# Mutating a minibinder against profilin

The target is profilin from Neoptera, with this sequence: MSWQDYVDKQLIASRCVTKAAIAGHDGNVWAKSEGFDVSKDEVAKIVAGFENESLLTSGGVTIAGTRYIYLSGTDRIIRAKLGKVGVHCMKTGQDRAVVLRIR

The starting binder has this sequence: PLKFSDFFSDKDLEGFSPSEVQAYKNVFKILFEKYKRKLIKEGVSEKESRKRLKRFINTLKILVKTGDYLILEVHND

Co-folded model of the target and the binder:
């Protein structure tokens, strides 16, 4: 199953997730739902915001051109909202893919 | 009844710290409850609902383990 299939066939098809995107640490978007035009710069700011929360608390979280108000963050989850629309930015993947390299 | 604990165990995200597991679990539970409500509203049978919810939660587990960043927009009406 491709990244785009996960977005379209699993996340969006549930109809409980209205937009979704999967992106890399370098800011490149690997898959996105239709109309969710998340830019590389927007991803890069989210990535930096996991390391420096003040970037997001002061300026908000901009995704596909919409600026959301920062609500909370952990090592893995940044939450923001604008009105009734919420976003969950999730740091995913195995930084511990390196654990598997132990052979 | 369809309970989140039937679909997710903390062991499913073995390899993450307890705080990381809790953070993902909170998001998974929010989405699970939302999808369940939608399935009930649409009159989907319990058997079919269980199948769809299981597949959905398994997808989230896969994405958490294998992706880099996942950005989800959710409307809370």
């Amino acid at each position: 199953m491709s990244w785009q299939d996960y977005v379209d066939k699993q996340l969006i098809a549930s109809r409980c997730v209205t937009k979704a995107a999967i992106a890399g640490h370098d800011g490149n978007v690997w898959a996105k739902s239709e109309g969710f035009d998340v830019s590389k710069d927007e991803v890069a700011k989210i990535v930096a915001g996991f390391e420096n929360e003040s970037l997001l608390t002061s300026g908000g979280v901009t995704i596909a051109g919409t600026r959301y108000i920062y609500l909370s963050g952990t090592d893995r989850i940044i939450r923001a909202k604008l009105g009734k629309v919420g976003v969950h930015c999730m740091k995913t993947g195995q930084d511990r893919a390196v654990v598997l390299r132990i052979r | 009844p369809l309970k989140f604990s039937d679909f997710f165990s903390d062991k499913d995200l073995e390899g993450f710290s307890p705080s990381e597991v809790q953070a993902y679990k909170n998001v998974f539970k929010i989405l699970f409850e939302k999808y369940k409500r939608k399935l009930i509203k649409e009159g989907v049978s319990e058997k079919e609902s269980r199948k769809r919810l299981k597949r959905f939660i398994n997808t989230l587990k896969i994405l958490v383990k294998t992706g880099d960043y996942l950005i989800l927009e959710v409307h809370n009406d």

All structures and effects described here are predictions from a model, and none has been tested in the laboratory.

1. What does Y24S+G67D do to the starting binder? Predicted binding is greatly reduced, so the starting design remains the incumbent, the best so far. Binder Y24, in the first helix, lies against target R76, I77 and M90 and hydrogen-bonds to R76 and the K91 backbone. Binder G67 makes backbone hydrogen bonds with target T92 and G93. The mutant cannot be placed reliably, and either losing the ring or crowding the glycine's loop could be responsible.

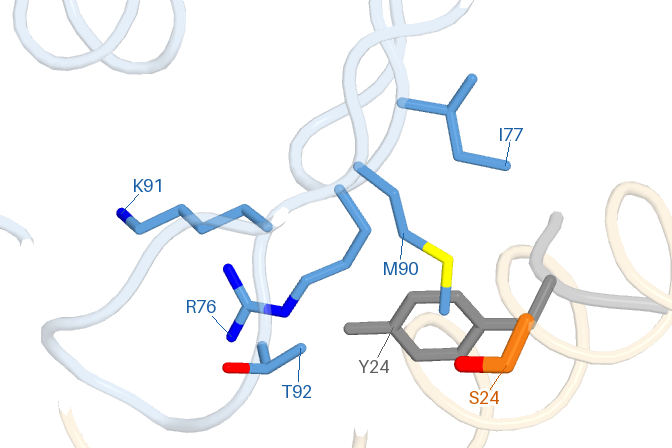
Y24S beside target R76, I77, M90, K91 and T92, with the old side chain gray, the new one orange and target residues blue. In every panel, a dashed line is a polar contact in that particular model; the text counts only contacts that most of the models share.

2. How does S17T+F56H fare? Predicted affinity decreases sharply, and the model settles on no dependable binding mode. Binder S17 has no lasting target contact, whereas F56, in the second helix, rests on target L11, S14 and C16. A more polar histidine may suit that largely nonpolar patch poorly, though the two mutations are not separated.

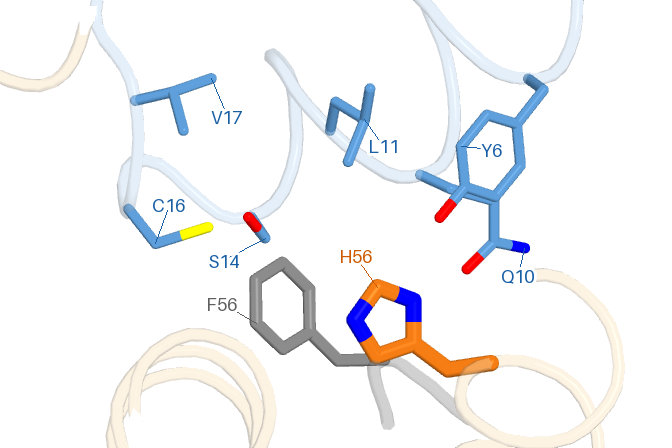
F56H with target L11, S14, C16 and V17.

3. What happens with L72S, in the binder's strand? Predicted binding is reduced. The leucine touches target V17 and A20 and pairs its backbone with H88, while the serine holds no stable contact. Binder E73 also loses a hydrogen bond to target T18. A hydrophobic side chain here probably helps seat the strand.

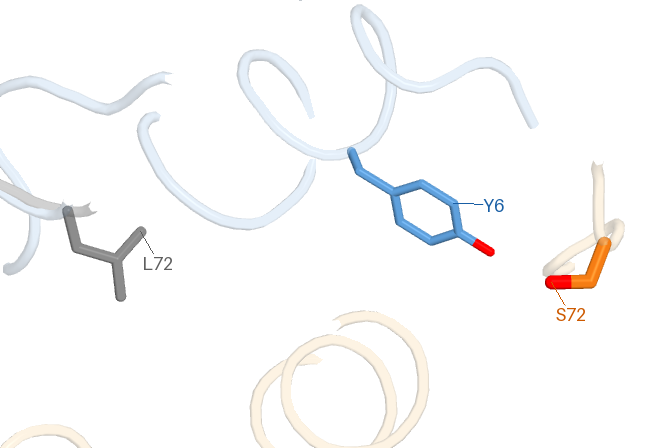
L72S with target Y6, the old binder overlaid on the new pose.

4. What about L70G, in the same strand? Predicted binding is essentially unchanged, and the incumbent stays. Glycine gives up the leucine's side-chain contact with target M90 but keeps the backbone hydrogen bonding to it. This suggests that the main chain matters more than the side chain at this position.

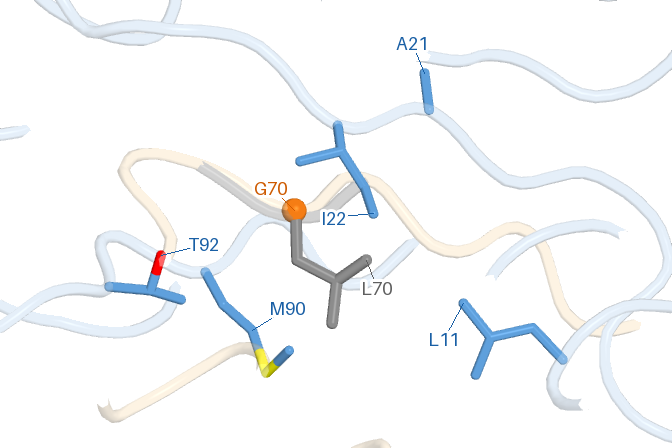
L70G with target L11, A21, I22, M90 and T92.

5. What follows from E14P+A23D? Predicted affinity increases, and this mutant becomes the incumbent. Binder A23, in the first helix, only grazes target T74 and I77, whereas aspartate sits against T74 and hydrogen-bonds to it. In a binder loop, E14 has no regular partner, but P14 makes a backbone hydrogen bond to target Q94. Either new interaction could account for the gain.

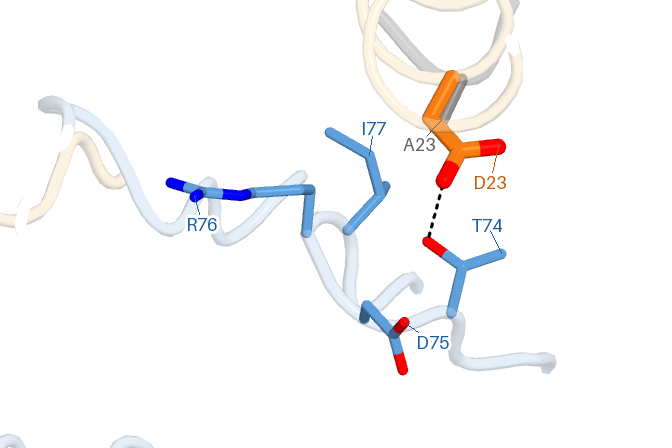
A23D with target T74, D75, R76 and I77.

6. How does T66F, at the end of the binder's second helix, compare? Predicted binding is improved, and F66 is carried forward. Threonine brushes target W3, and phenylalanine brushes both W3 and W30. Binder L63 also gains a backbone hydrogen bond to target T92. An aromatic ring may suit the neighboring tryptophans, but such light contacts explain the result only in part.

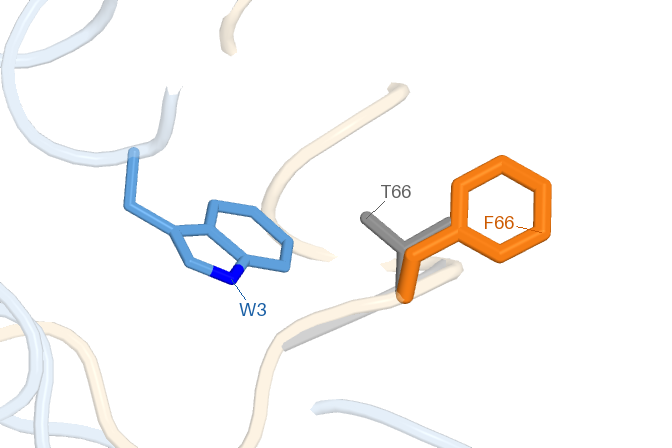
T66F next to target W3.

7. Where does E20A+F56Q leave the design? Predicted binding is reduced by a wide margin. At binder position 20, alanine still touches target R76 but cannot form the glutamate's salt bridge. At 56, glutamine only skims target C16, where phenylalanine covers L11, S14, C16 and V17. The result fits a need for a nonpolar ring at 56, as mutant 2 does, although the lost charge pair may also count.

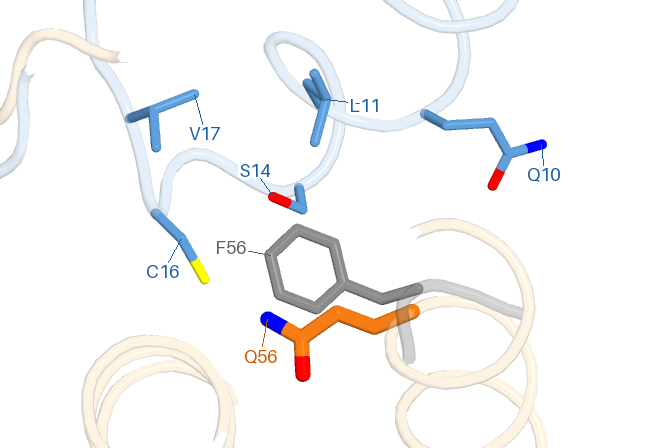
F56Q with target Q10, L11, S14, C16 and V17.

8. What is the effect of Y35V, in the binder's first helix? There is a large decrease in predicted affinity. Tyrosine spans target S14 and C16, but valine reaches only C16, and binder F56 loses its own contact with C16. The two rings seem to cover this patch together, which a short, branched side chain cannot help to do.

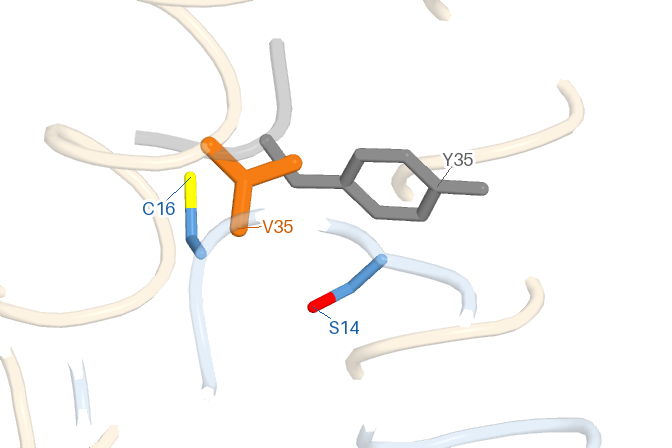
Y35V with target S14 and C16.

9. How does the binder respond to F28M+L70R? Predicted binding is strongly reduced, and the binder shifts on the target. Binder F28's faint contact with target M90 disappears with methionine. R70 lies against target W30, having lost the leucine's backbone pairing with M90, V98 and V99. Since glycine is tolerated at 70, fitting a long, charged side chain is a likelier problem than losing leucine, though F28M may contribute.

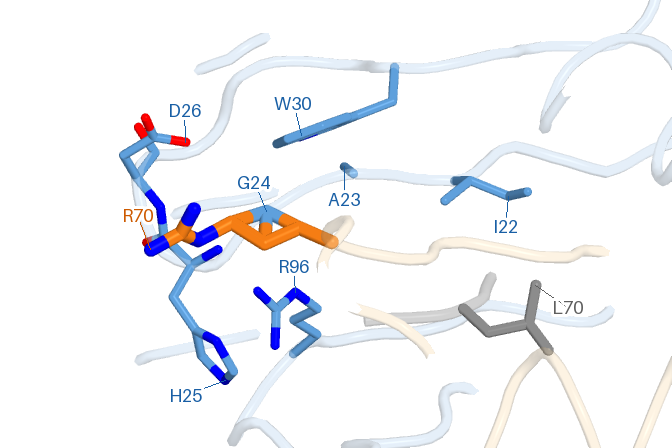
L70R with target I22, A23, G24, H25 and W30, the old binder overlaid on the new pose.

10. What does F28N do on its own? Predicted affinity decreases. In the binder's first helix, old and new side chains alike make only glancing contact with target M90, so the direct contacts explain little. Elsewhere, binder F16 leaves target R76, and binder K38 comes near the like-charged target R15. The phenylalanine may support the binder's own fold.

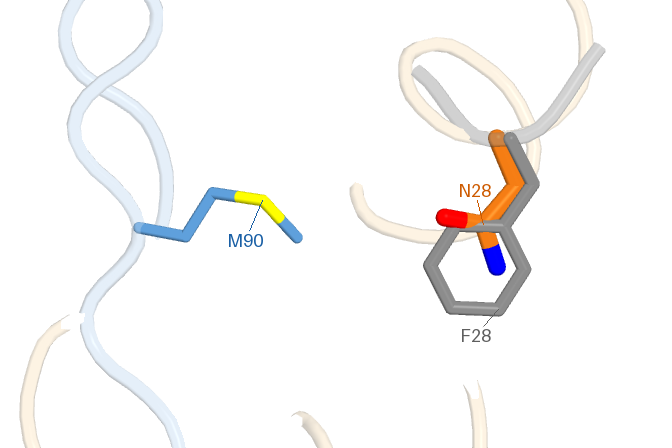
F28N next to target M90.

11. What comes of D23N+L72D? Predicted binding is heavily reduced. Binder N23 keeps the hydrogen bond to target T74 and adds one to D75. Binder D72 still pairs with the target H88 backbone but loses the leucine's contact with V17 and A20. Given the result for L72S, a charge in this hydrophobic site is the likelier cause, though it is not isolated here.

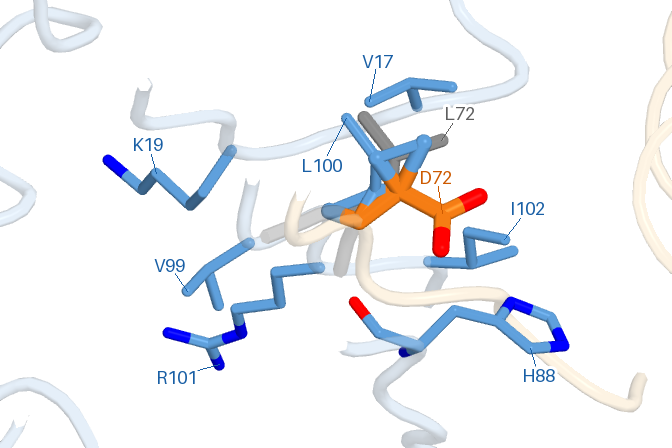
L72D with target V17, K19, H88, V99 and L100.

12. How does Y24H+E73L turn out? Predicted affinity decreases steeply. Binder H24 still touches target R76 and I77, but lacks the tyrosine's hydrogen bonds and its reach to M90 and T92. Binder E73 pairs with the target T18 and K19 backbone, hydrogen-bonds to T18 and Y68, and forms a salt bridge with R101. L73 instead meets target L11 and H88, suggesting that the strand has slipped. Both mutations remove polar anchors.

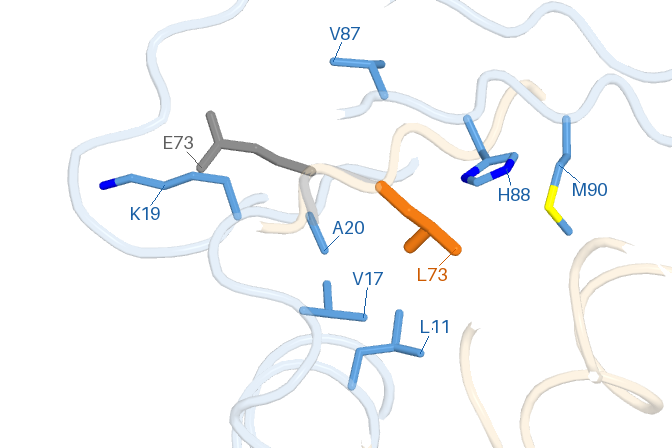
E73L with target L11, V17, K19, V87 and H88.

13. What does F66N bring? Predicted binding is reduced, so the incumbent keeps F66. The asparagine stays lightly in contact with target W3 but no longer reaches W30. Phenylalanine thus outperforms both threonine and asparagine at this binder position, which points to a preference for a large nonpolar group near the tryptophans.

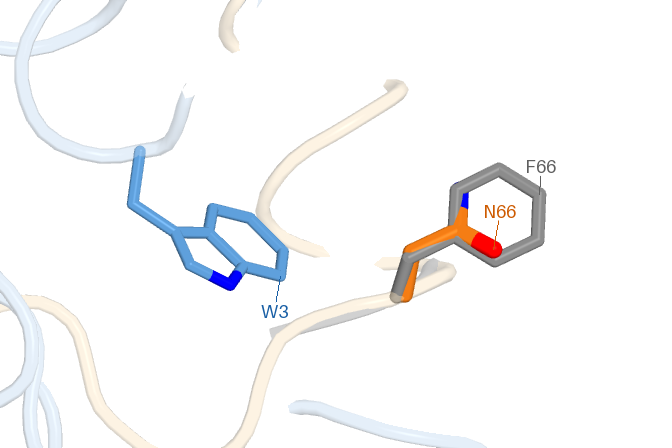
F66N next to target W3.

14. What is the result of G67A+N76D, on either side of the binder's strand? Predicted binding is improved, making this the new incumbent. Binder A67 keeps the backbone hydrogen bond to target T92, restores one with G93 and adds contact with W3. Binder D76 keeps the backbone pairing with target K84 and now also rests against that lysine. A well-placed methyl group and an acid beside a positive charge are both plausible gains, and neither is tested alone.

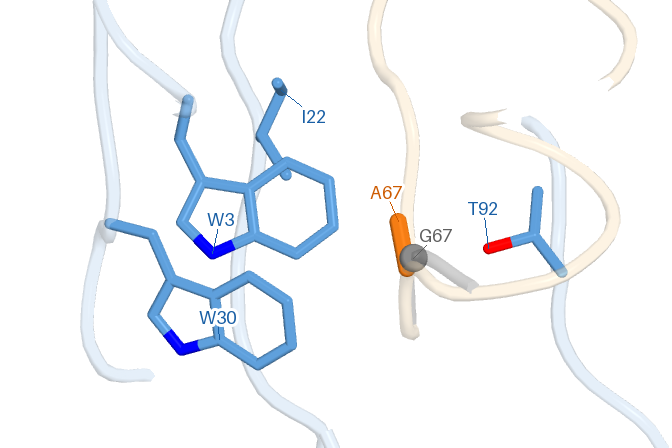
G67A with target W3, I22, W30 and T92.

15. How does L60K+L70M perform? Predicted affinity decreases greatly. Binder L60, in the second helix, only grazes target L11, whereas lysine presses against it and hydrogen-bonds to the Q10 backbone. Binder M70 keeps the leucine's interactions with target M90 and also touches T92. However, binder F56 loses target L11, C16 and V17, so the added contacts may come at the price of dislodging that ring.

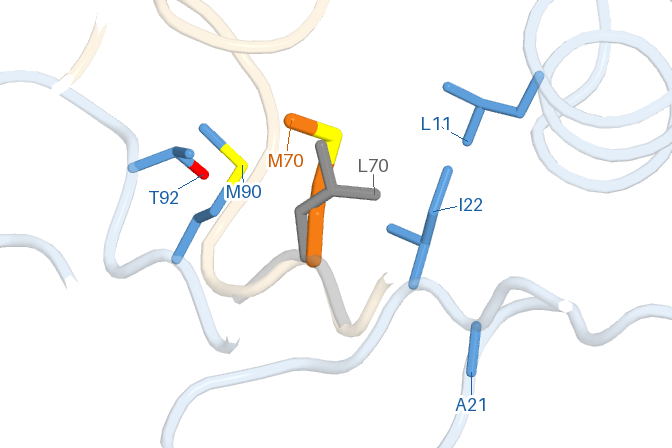
L70M with target L11, A21, I22, M90 and T92.

16. And D68Y+I71V? Predicted binding is much reduced. In the loop before the binder's strand, Y68 touches target G24, H25 and W30 as aspartate does, but loses the hydrogen bond to the H25 backbone. Binder V71 keeps the isoleucine's partners, target A21, F36, I63 and C89. The missing bond or a looser fit for valine may matter, but the contacts do not account for so large an effect.

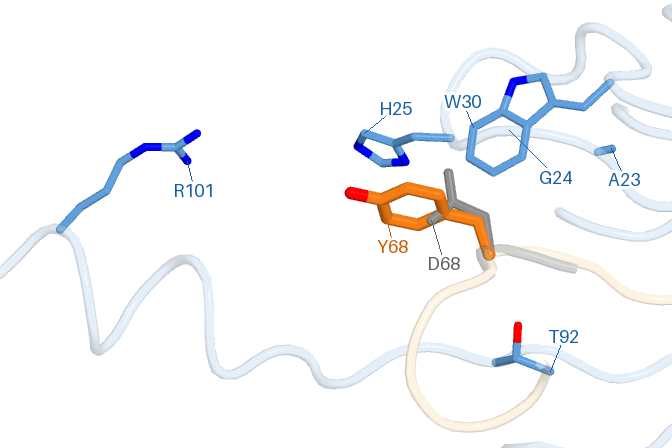
D68Y with target G24, H25, W30 and T92.

17. What changes with L31K, in the binder's first helix? A large decrease in predicted affinity follows. The leucine sits at the fringe of target C16 and V17, while the lysine hydrogen-bonds to target H88. That bond probably cannot repay the cost of bringing a charge into nonpolar surroundings.

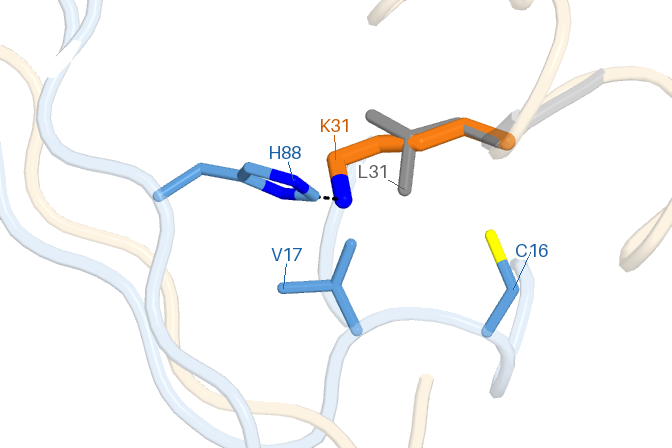
L31K with target C16, V17 and H88.

18. What does the model make of F16Y+Y69Q? Predicted binding is sharply reduced. Binder Y16 stays on target R76 but trades the phenylalanine's contacts with G93 and Q94 for a hydrogen bond to the G93 backbone. In the binder's strand, Y69 lies against target G24, H25, V47, F50 and K91, whereas glutamine meets A23 and A97 to V99. Leaving V47 and F50 uncovered is a plausible cause, though F16Y may share the cost.

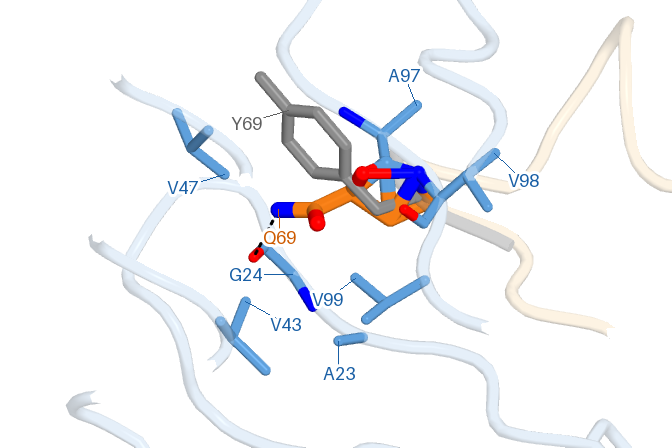
Y69Q with target A23, G24, V47, A97, V98 and V99.

19. How does F16M+E42P compare with the incumbent? Predicted affinity decreases. Binder M16 keeps none of the ring's contacts with target R76, G93 and Q94, and binder Y24 loses its hydrogen bond to R76. Binder P42 gives up the glutamate's salt bridge with target R15 and may also disturb the first helix. Either mutation could explain the loss.

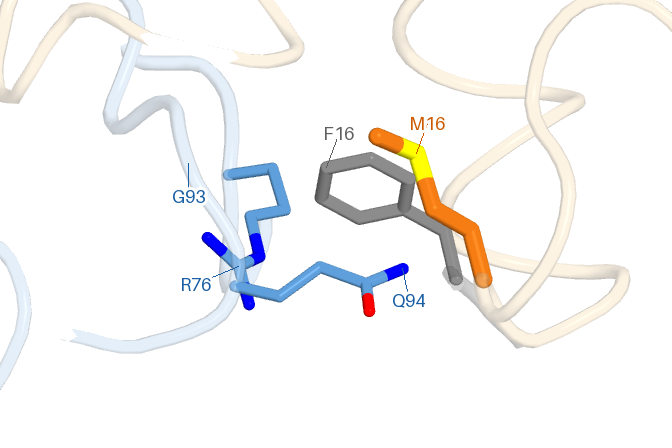
F16M with target R76, G93 and Q94.

The best design overall is mutant 14, which carries E14P+A23D+T66F+G67A+N76D. Its predicted binding is greatly improved over the start, and its interface is modelled with confidence. Its sequence is: PLKFSDFFSDKDLPGFSPSEVQDYKNVFKILFEKYKRKLIKEGVSEKESRKRLKRFINTLKILVKFADYLILEVHDD

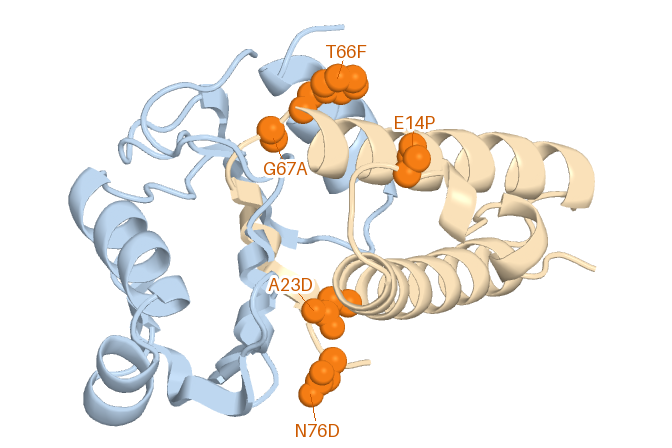
The final complex, with the target pale blue, the binder pale orange and the side chains that differ from the start as orange spheres.

What does this target want from a binder? The predictions favor a strand, binder residues 69 to 75, that pairs its backbone with the target's. Along it they favor an aromatic Y69 against target V47 and F50, hydrophobic I71 and L72, and an acidic E73 bonding to target T18 and Y68. Position 70 can do without a side chain, while both mutants with a longer one fare badly.

On the binder's helices, the predictions favor aromatic Y35 and F56 over the target patch around C16, nonpolar F28 and L31, and F66 near target W3 and W30. Binder F16, E20 and Y24 gather around target R76. The favored designs also have P14, a small A67, and acids at binder positions 23, 42, 68 and 76, facing target T74, R15, H25 and K84, though these preferences rest on paired mutations.

The predictions argue against shrinking the interface's aromatic side chains, putting polar or charged groups at binder positions 28, 31, 56, 66 or 72, and trading hydrophobic contact for an extra hydrogen bond.